User: An arginine stands out at this site, the first of three in a row on a target loop. The target is a TNFR-Cys domain-containing protein from Myotis, possibly just one domain of it, and the design is a 76-residue minibinder.

Target: SLQLTLSTSSNLSSEPSAANRSPGSRCGRGEYWSGRRCCQLCPAGHYVEEPCSSPHTRSKCEACDTGTYTGHANRRRSCLPCTTCREDQEMVSDCTPTQDRRCQCKTGEFYCDSESCLEGCHRCTRCPEGKVVLQTCNATADTLC

Starting binder: MNLEVTPEILAEYQELRKKYPDPDKLYDVLDDLLIAVMKDKTLDKKIKARKIRTLATMADMLELIFMNGVDPYAEQ

The two are predicted to dock like this:
Amino acid sequence: SLQLTLSTSSNLSSEPSAANRSPGSRCGRGEYWSGRRCCQLCPAGHYVEEPCSSPHTRSKCEACDTGTYTGHANRRRSCLPCTTCREDQEMVSDCTPTQDRRCQCKTGEFYCDSESCLEGCHRCTRCPEGKVVLQTCNATADTLC
Amino acid sequence: MNLEVTPEILAEYQELRKKYPDPDKLYDVLDDLLIAVMKDKTLDKKIKARKIRTLATMADMLELIFMNGVDPYAEQ
Repeated sequence: SLQLTLSTSSNLSSEPSAANRSPGSRCGRGEYWSGRRCCQLCPAGHYVEEPCSSPHTRSKCEACDTGTYTGHANRRRSCLPCTTCREDQEMVSDCTPTQDRRCQCKTGEFYCDSESCLEGCHRCTRCPEGKVVLQTCNATADTLC
Repeated sequence: MNLEVTPEILAEYQELRKKYPDPDKLYDVLDDLLIAVMKDKTLDKKIKARKIRTLATMADMLELIFMNGVDPYAEQ
């Protein structure tokens, strides 16, 4: 796991380091600077249609359209298009407003045994004559002979 | 798999914060680019999808690393 100990700085400087840019202070957790004030993020499955009109209040959140999603609380101005599985992949779970489509290598035809199969899966090996299949090819492991 | 924060990584982070002292503006630029890519009808579909994923990932990482992003709805 990533161990970043970047604690939220609760120690706001008394010095106006970036004060010349905006009148507001640094936003708290779960908020974002809209350019005018701190607004609460929109939930997964939604995006920000309009920032909040009062500080520390909820933005106007709109639900993602079919075929799009947002996976986390966010400040996006539009939802992301769902992933389309490649021809060497099959769908594991469909896209929902809160979760992208998940794809894997087509079982029995392709596999990926590393993190570096972004452009394509590897084709499953066929056992040579005289060898028995000890383990069939699946999405994450080649055939074992 | 763990990514440890080394002194070298910390130094690079500190240099990044010096170059971009206002991460909200950096986020807005990334989001503007993301929207522009989504609207660009001249891009090949695969190239477009890759650019969208990259920009969205960078914006998410920026929010989590440099900005006080937290899911206020996680308790729901």

How do they meet?

Model: All structures and binding outcomes here come from computation, and none is measured. Binder helices 2 and 3 lie against the target's Arg75, Arg76 and Arg77, offering aspartates to their positive charges and hydrophobic side chains to nearby Leu80 and Pro81. Each variant carries substitutions in the binder and is compared with the parent, the best design so far.

User: What do L3I, Y13F and D28L do?

Model: The predicted effect is neutral, so the parent stays. The pose shifts, and in the binder's opening loop Ile3 grazes target Leu4 where Leu3 lies against target Leu2. Position 13 has no steady contact either way. Leu28 cannot keep the aspartate's salt bridge to target Arg75, which suggests that this bridge is dispensable here.

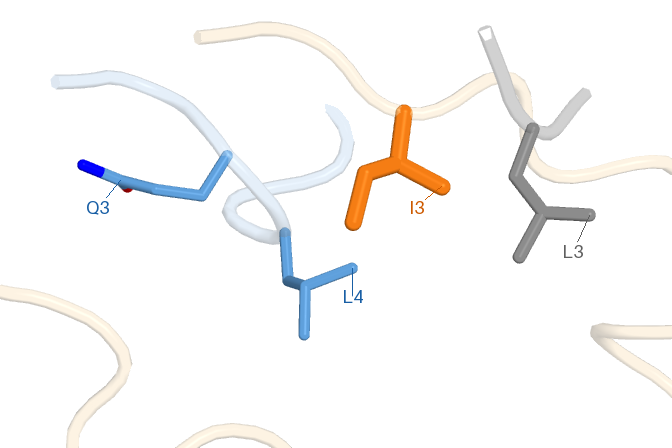
L3I near target Gln3 and Leu4, with the old binder laid onto the new pose, the old side chain gray, the new one orange and target residues blue. Dashes in these pictures mark polar contacts in a single prediction; only those that persist from model to model count as bonds in the text.

User: And D31W, E63I and N68I?

Model: They are predicted to destabilize the complex greatly. On helix 2, Trp31 lies along target Arg76, Arg77 and Ser78 but lacks the aspartate's salt bridge to Arg77. Ile68 gives up the asparagine's hydrogen bonds to the backbone of target Cys27 and Gly30 and meets target Leu4 and Leu6 instead. Position 63 makes only glancing contact. The lost polar pairings are a plausible cause.

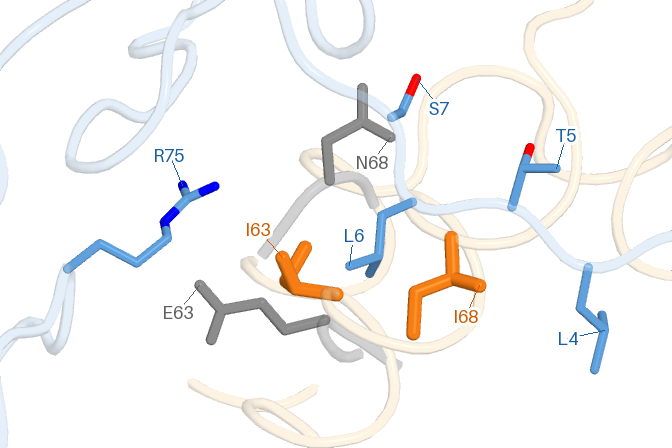
N68I and E63I with target Leu4, Leu6 and Arg75, the old binder laid onto the new pose.

User: What about L34I, D60N and G69A?

Model: The predicted effect is strongly negative, and no reliable pose emerges. In the parent, Leu34 rests on target Leu80, Asp60 on helix 3 forms a salt bridge with target Arg76, and Gly69 has no steady partner. Asparagine removes the charge and isoleucine reshapes the hydrophobic contact, so either could be responsible.

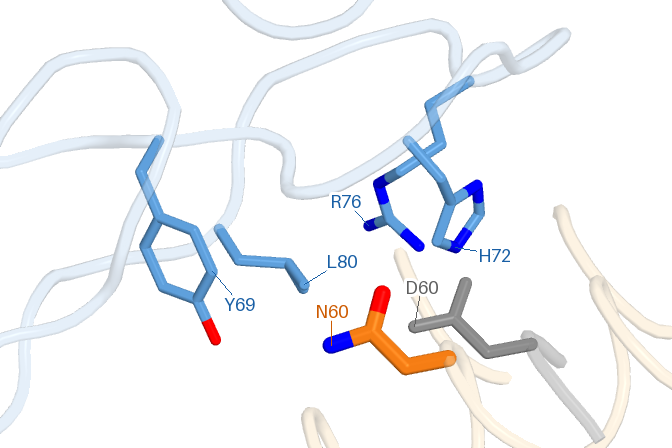
D60N with target Tyr69, His72, Arg76 and Leu80.

User: How do L3M and D71I fare?

Model: Predicted stability is essentially unchanged, and the parent stays. Both sit in binder loops, which let go of target Leu2 and Ala73. As the pose shifts, binder Asp24 and Glu63 gain hydrogen bonds to the backbone of target Trp33 and Arg75, perhaps compensating.

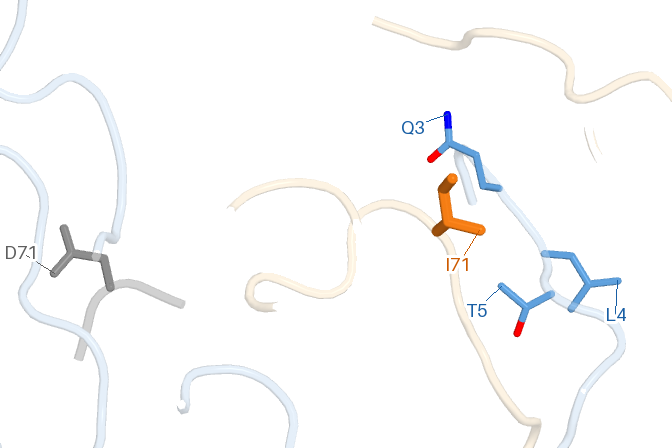
D71I near target Gln3, Leu4 and Thr5, the old binder laid onto the new pose.

User: What happens with V5N and D24K?

Model: A large destabilization is predicted, with no dependable pose. The parent's Val5 only brushes target Leu4, whereas its Asp24 lies against target Trp33 and pairs with Arg75. Lysine would put a positive charge beside that arginine, making repulsion the likelier explanation.

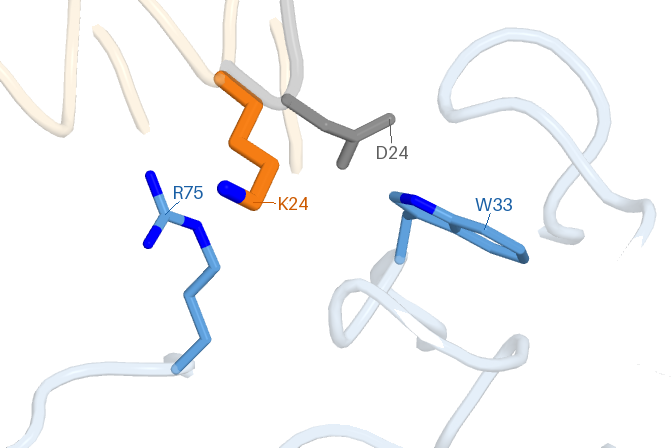
D24K with target Trp33 and Arg75.

User: And D22A with A56S?

Model: The predicted effect is negative. Loop position 22 has no steady contact before or after. Ser56 on helix 3 keeps alanine's backbone hydrogen bond to target Arg76 and its contact with Leu80, but binder Met38 slips off that leucine. A hydroxyl may suit this hydrophobic spot poorly.

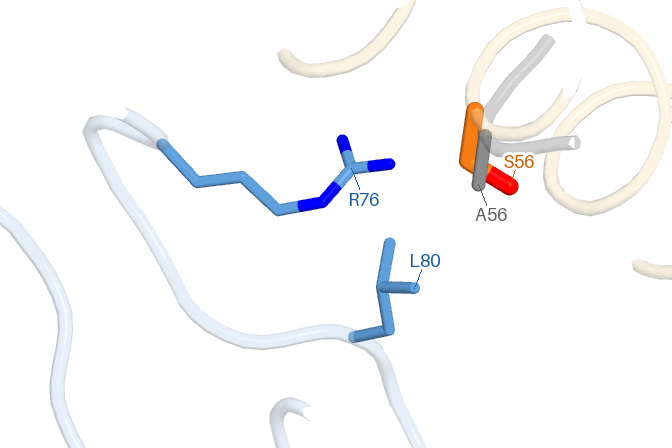
A56S with target Arg76 and Leu80.

User: What do R53W and D71E do?

Model: This pair is predicted to destabilize the complex. Position 53 on helix 3 loses a faint contact with target Thr83, and position 71 leaves target Ala73. Such small losses do not readily explain the result.

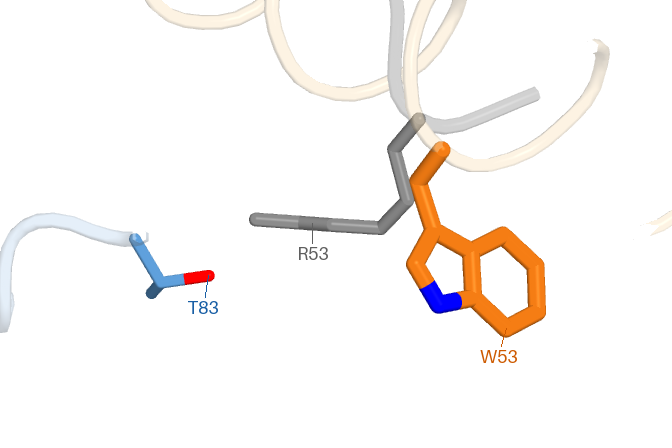
R53W with target Thr83.

User: And Y13E with D71E?

Model: Here the predicted effect is negligible, and the parent stays. Position 13 remains clear of the target, while Glu71 moves from target Ala73 to Arg29. Since D71E is tolerated here, suspicion for the previous result falls on R53W, without proof.

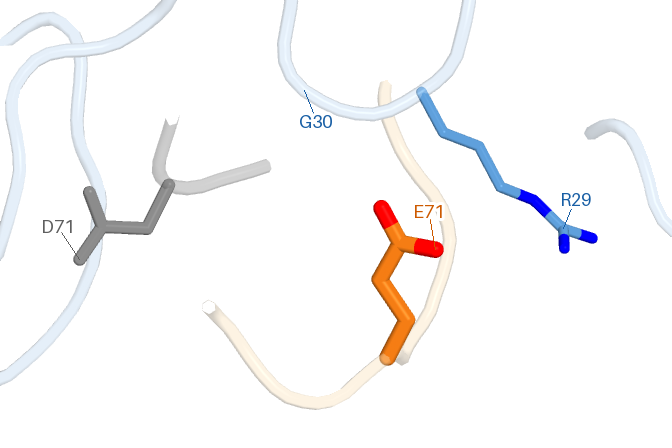
D71E with target Arg29 and Gly30, the old binder laid onto the new pose.

User: What about V5Q, D24M and E63A?

Model: They are predicted to destabilize the complex markedly. Met24 still touches target Arg75, but the salt bridge and the contact with target Trp33 disappear. Positions 5 and 63 lose only glancing contacts. As with D24K, removing the acid seems the main cost, despite a new bridge from binder Asp31 to target Arg76.

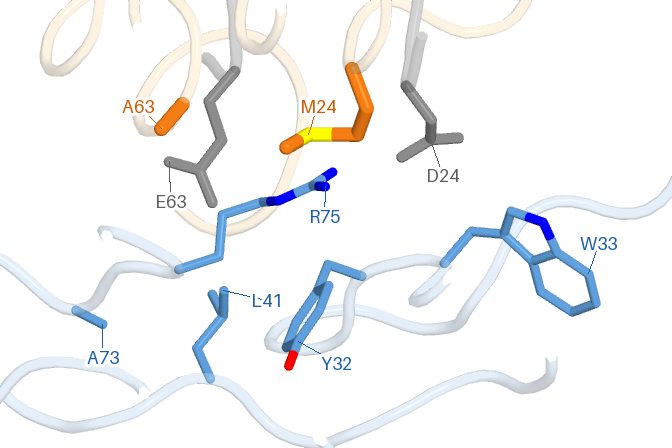
D24M and E63A with target Trp33, Leu41, Ala73 and Arg75.

User: How do I35T and A56L fare?

Model: The predicted effect is very negative, leaving no trustworthy pose. The parent's Ile35 leans on target Arg77, and threonine offers less hydrophobic surface. Its Ala56 sits close against target Arg76 and Leu80, where leucine may not fit.

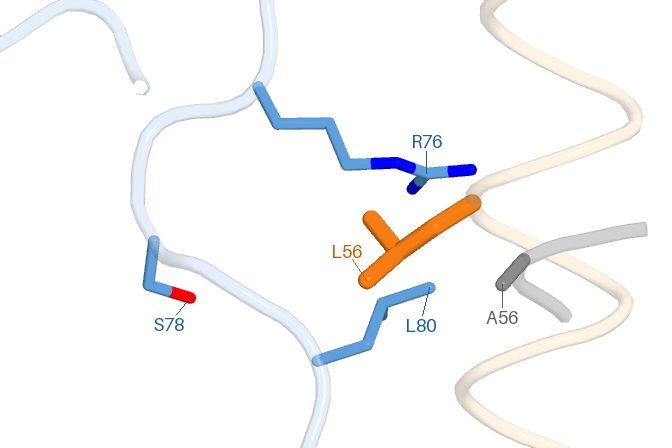
A56L with target Arg76, Ser78 and Leu80, the variant laid onto the earlier design's pose.

User: And M38I with M67I?

Model: These are predicted to stabilize the complex, and the variant becomes the parent. On helix 2, position 38 moves from target Leu80 to Pro81. On helix 3, position 67 eases off target Arg75. The shifted pose adds hydrogen bonds to target Arg77 from the backbone of binder Asp28 and from Asp31. The compact isoleucines may let helix 2 seat better, though their contributions cannot be separated.

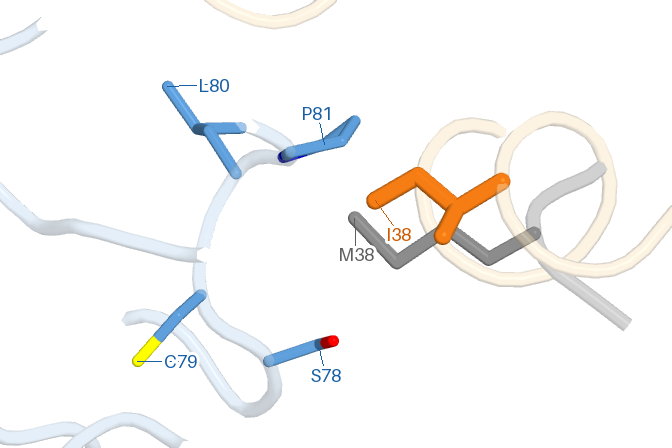
M38I with target Ser78, Cys79, Leu80 and Pro81.

User: What do R17H and I52L do?

Model: Their predicted effect is negative. His17 on helix 1 picks up a faint contact with target Gly24, and Leu52 meets target Pro81 as isoleucine does. The cost may lie in the altered pose: despite some new contacts, binder Asp28 and Ala56 lose their backbone hydrogen bonds to target Arg77 and Arg76.

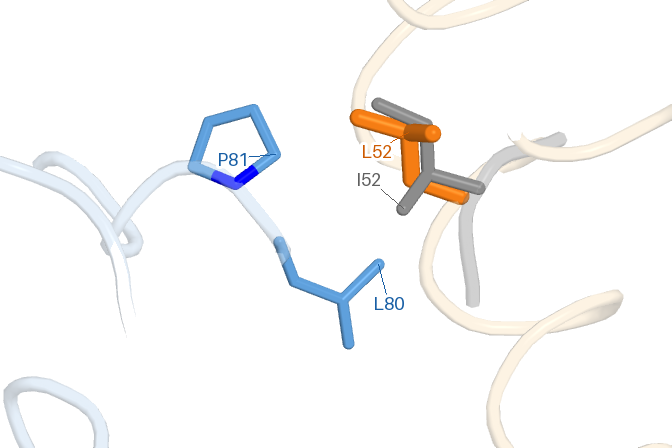
I52L with target Leu80 and Pro81.

User: What about K45Y, R53M and D60Q?

Model: The complex is predicted to be much less stable. All lie on helix 3. Position 45 makes no steady contact, and Met53 loses the arginine's contact with target Leu118. Gln60 keeps a hydrogen bond to target His72 but not the salt bridge to Arg76. Together with D60N, this suggests that charge matters at position 60.

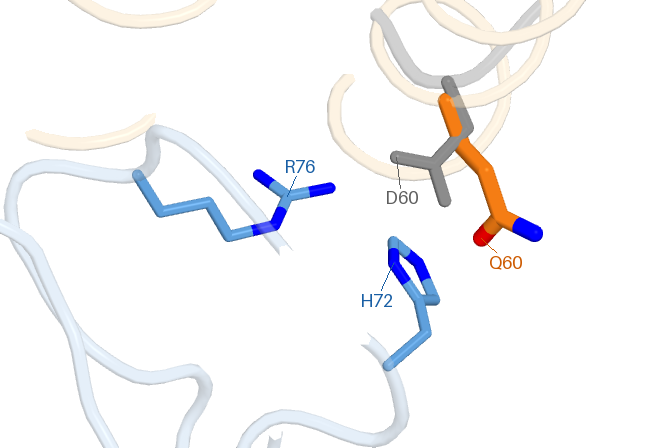
D60Q with target His72 and Arg76.

User: And A56V with I67L?

Model: A strongly negative effect is predicted. Position 67 contacts the target only lightly in both forms. Val56 still meets target Leu80 but loses the backbone hydrogen bond to Arg76, and binder Asp28 and Asp31 lose their hydrogen bonds to target Arg77. Valine is bulkier than alanine and less suited to a helix, so it may disturb this close fit.

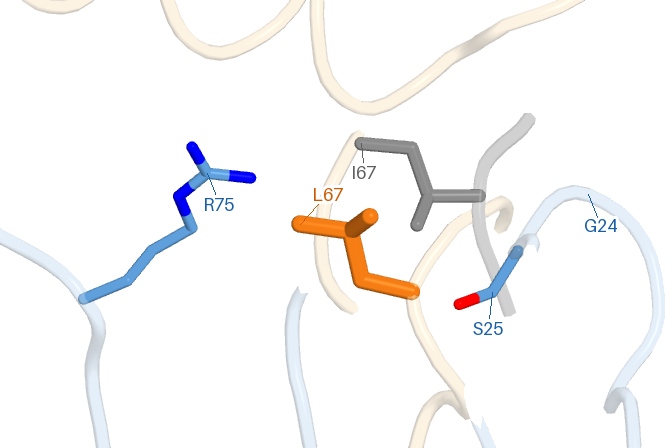
I67L with target Gly24, Ser25 and Arg75.

User: What happens with L34N, D60P and E63W?

Model: They are predicted to destabilize the complex severely, and no credible pose is found. Asn34 puts a polar group where leucine meets target Leu80. Pro60 removes the acid that engages target His72 and Arg76 and may kink helix 3, while Trp63 adds bulk beside target Arg75. Any of these could contribute.

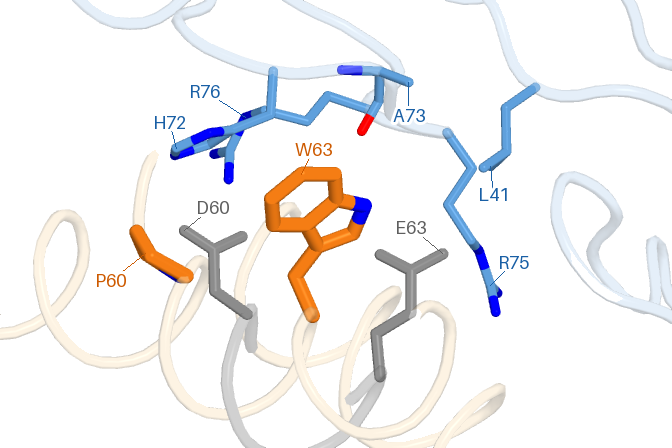
E63W and D60P with target His72, Arg75 and Arg76.

User: How about D31Q, I35Q and N68L?

Model: The predicted effect is negative. Gln31 abandons the salt bridge and hydrogen bond to target Arg77 and rests on Arg76. Gln35 takes up a hydrogen bond to that Arg77 backbone but cannot replace the charge, a likely cost. Position 68 stays peripheral, and binder Ala56 loses its hydrogen bond to target Arg76.

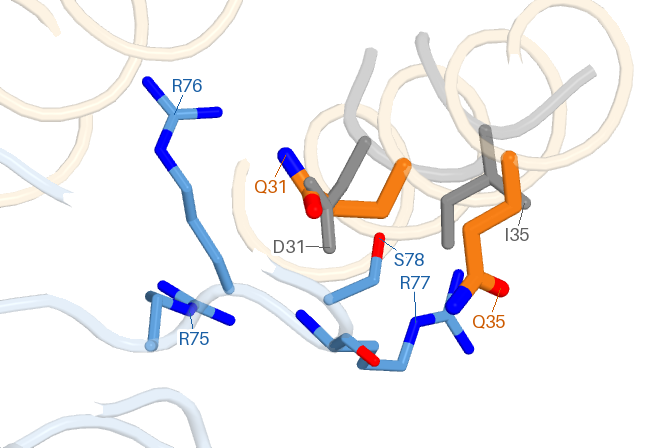
D31Q and I35Q with target Arg75, Arg76, Arg77 and Ser78.

User: And E15R, D32N and L33E?

Model: This set is predicted to stabilize the complex greatly, and it becomes the parent. Asn32 on helix 2 exchanges a salt bridge to target Arg77 for a hydrogen bond, while positions 15 and 33 have no steady target contact. In the shifted pose, binder Asp24 and Tyr27 gain hydrogen bonds to the backbone of target Trp33 and Arg76, though Asp28 loses its bond to target Arg77. The benefit may be indirect, through how the helices sit, and no single substitution can claim it.

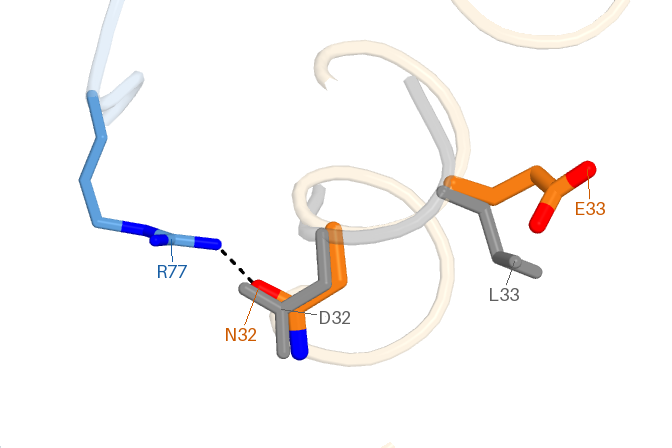
D32N and L33E with target Arg77.

User: What do Y27L and D28S do?

Model: Destabilization is predicted. Leu27 still lies against target Arg75 and Arg76 but lacks tyrosine's hydrogen bond to the Arg76 backbone. Ser28 drops the salt bridge to target Arg75, and binder Asp31 switches its bridge from target Arg77 to Arg76. Since D28L is tolerated in an earlier parent, losing the tyrosine may matter more.

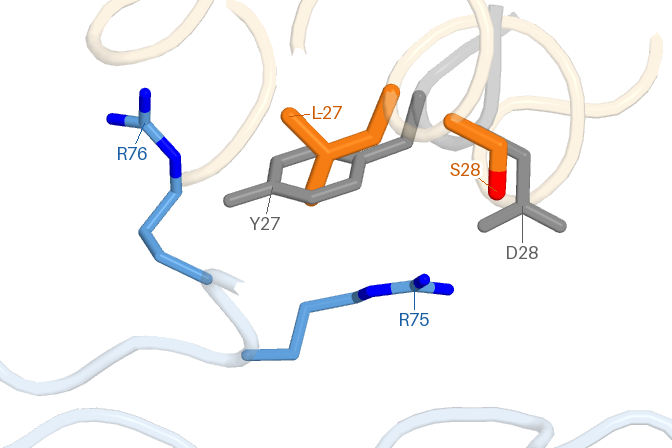
Y27L and D28S with target Arg75 and Arg76.

User: And A59L, E63I and Y73F?

Model: The predicted effect is about neutral, so the parent stays. Position 59 only skims target Arg76, and position 73 has no steady partner. Ile63 trades glutamate's hydrogen bonds to target His72 and Arg75 for contact with Asn74 and Arg75. Binder Tyr27 also loses its hydrogen bond, so that bond alone is unlikely to explain the previous result.

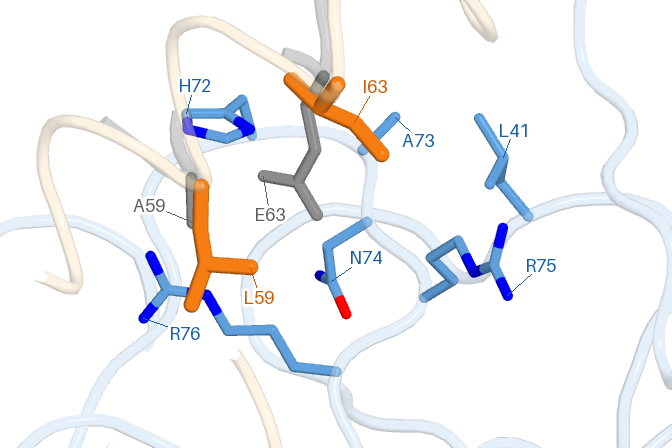
E63I and A59L with target His72, Asn74, Arg75 and Arg76.

User: Which design is best overall?

Model: The one carrying M38I and M67I, then E15R, D32N and L33E. It is predicted to form a far more stable complex than the start, with a confidently modelled interface.

Final binder: MNLEVTPEILAEYQRLRKKYPDPDKLYDVLDNELIAVIKDKTLDKKIKARKIRTLATMADMLELIFINGVDPYAEQ

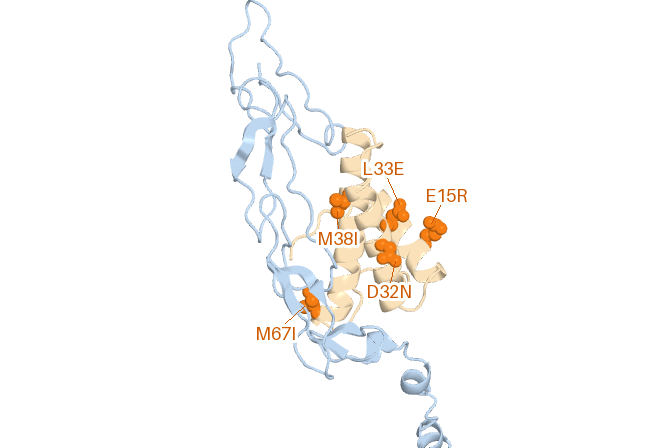
The final complex, with the target pale blue, the binder pale orange and side chains that differ from the start as orange spheres.

User: So what does this target want from a binder?

Model: The predictions favor acids placed against its arginine loop: binder Asp24 for target Arg75, Asp60 for Arg76 and Asp31 for Arg77. Every variant replacing one of these fares worse, though always alongside other substitutions. Not every acid is needed, since neutral Asn32 serves in the best design and positions 28 and 63 can accept hydrophobic residues.

Around this core, they favor binder Tyr27 along target Arg75 and Arg76, Ile35 on Arg77, Leu34 on Leu80 and Ile38 on Pro81, with a small Ala56 close to target Arg76 and Leu80. Binder Arg50 and Arg53 pair with target Glu119. They disfavor a positive charge at binder position 24, polar replacements at 34 or 35, anything tried that is larger than alanine at 56, and loss of the negative charge at 24, 31 or 60.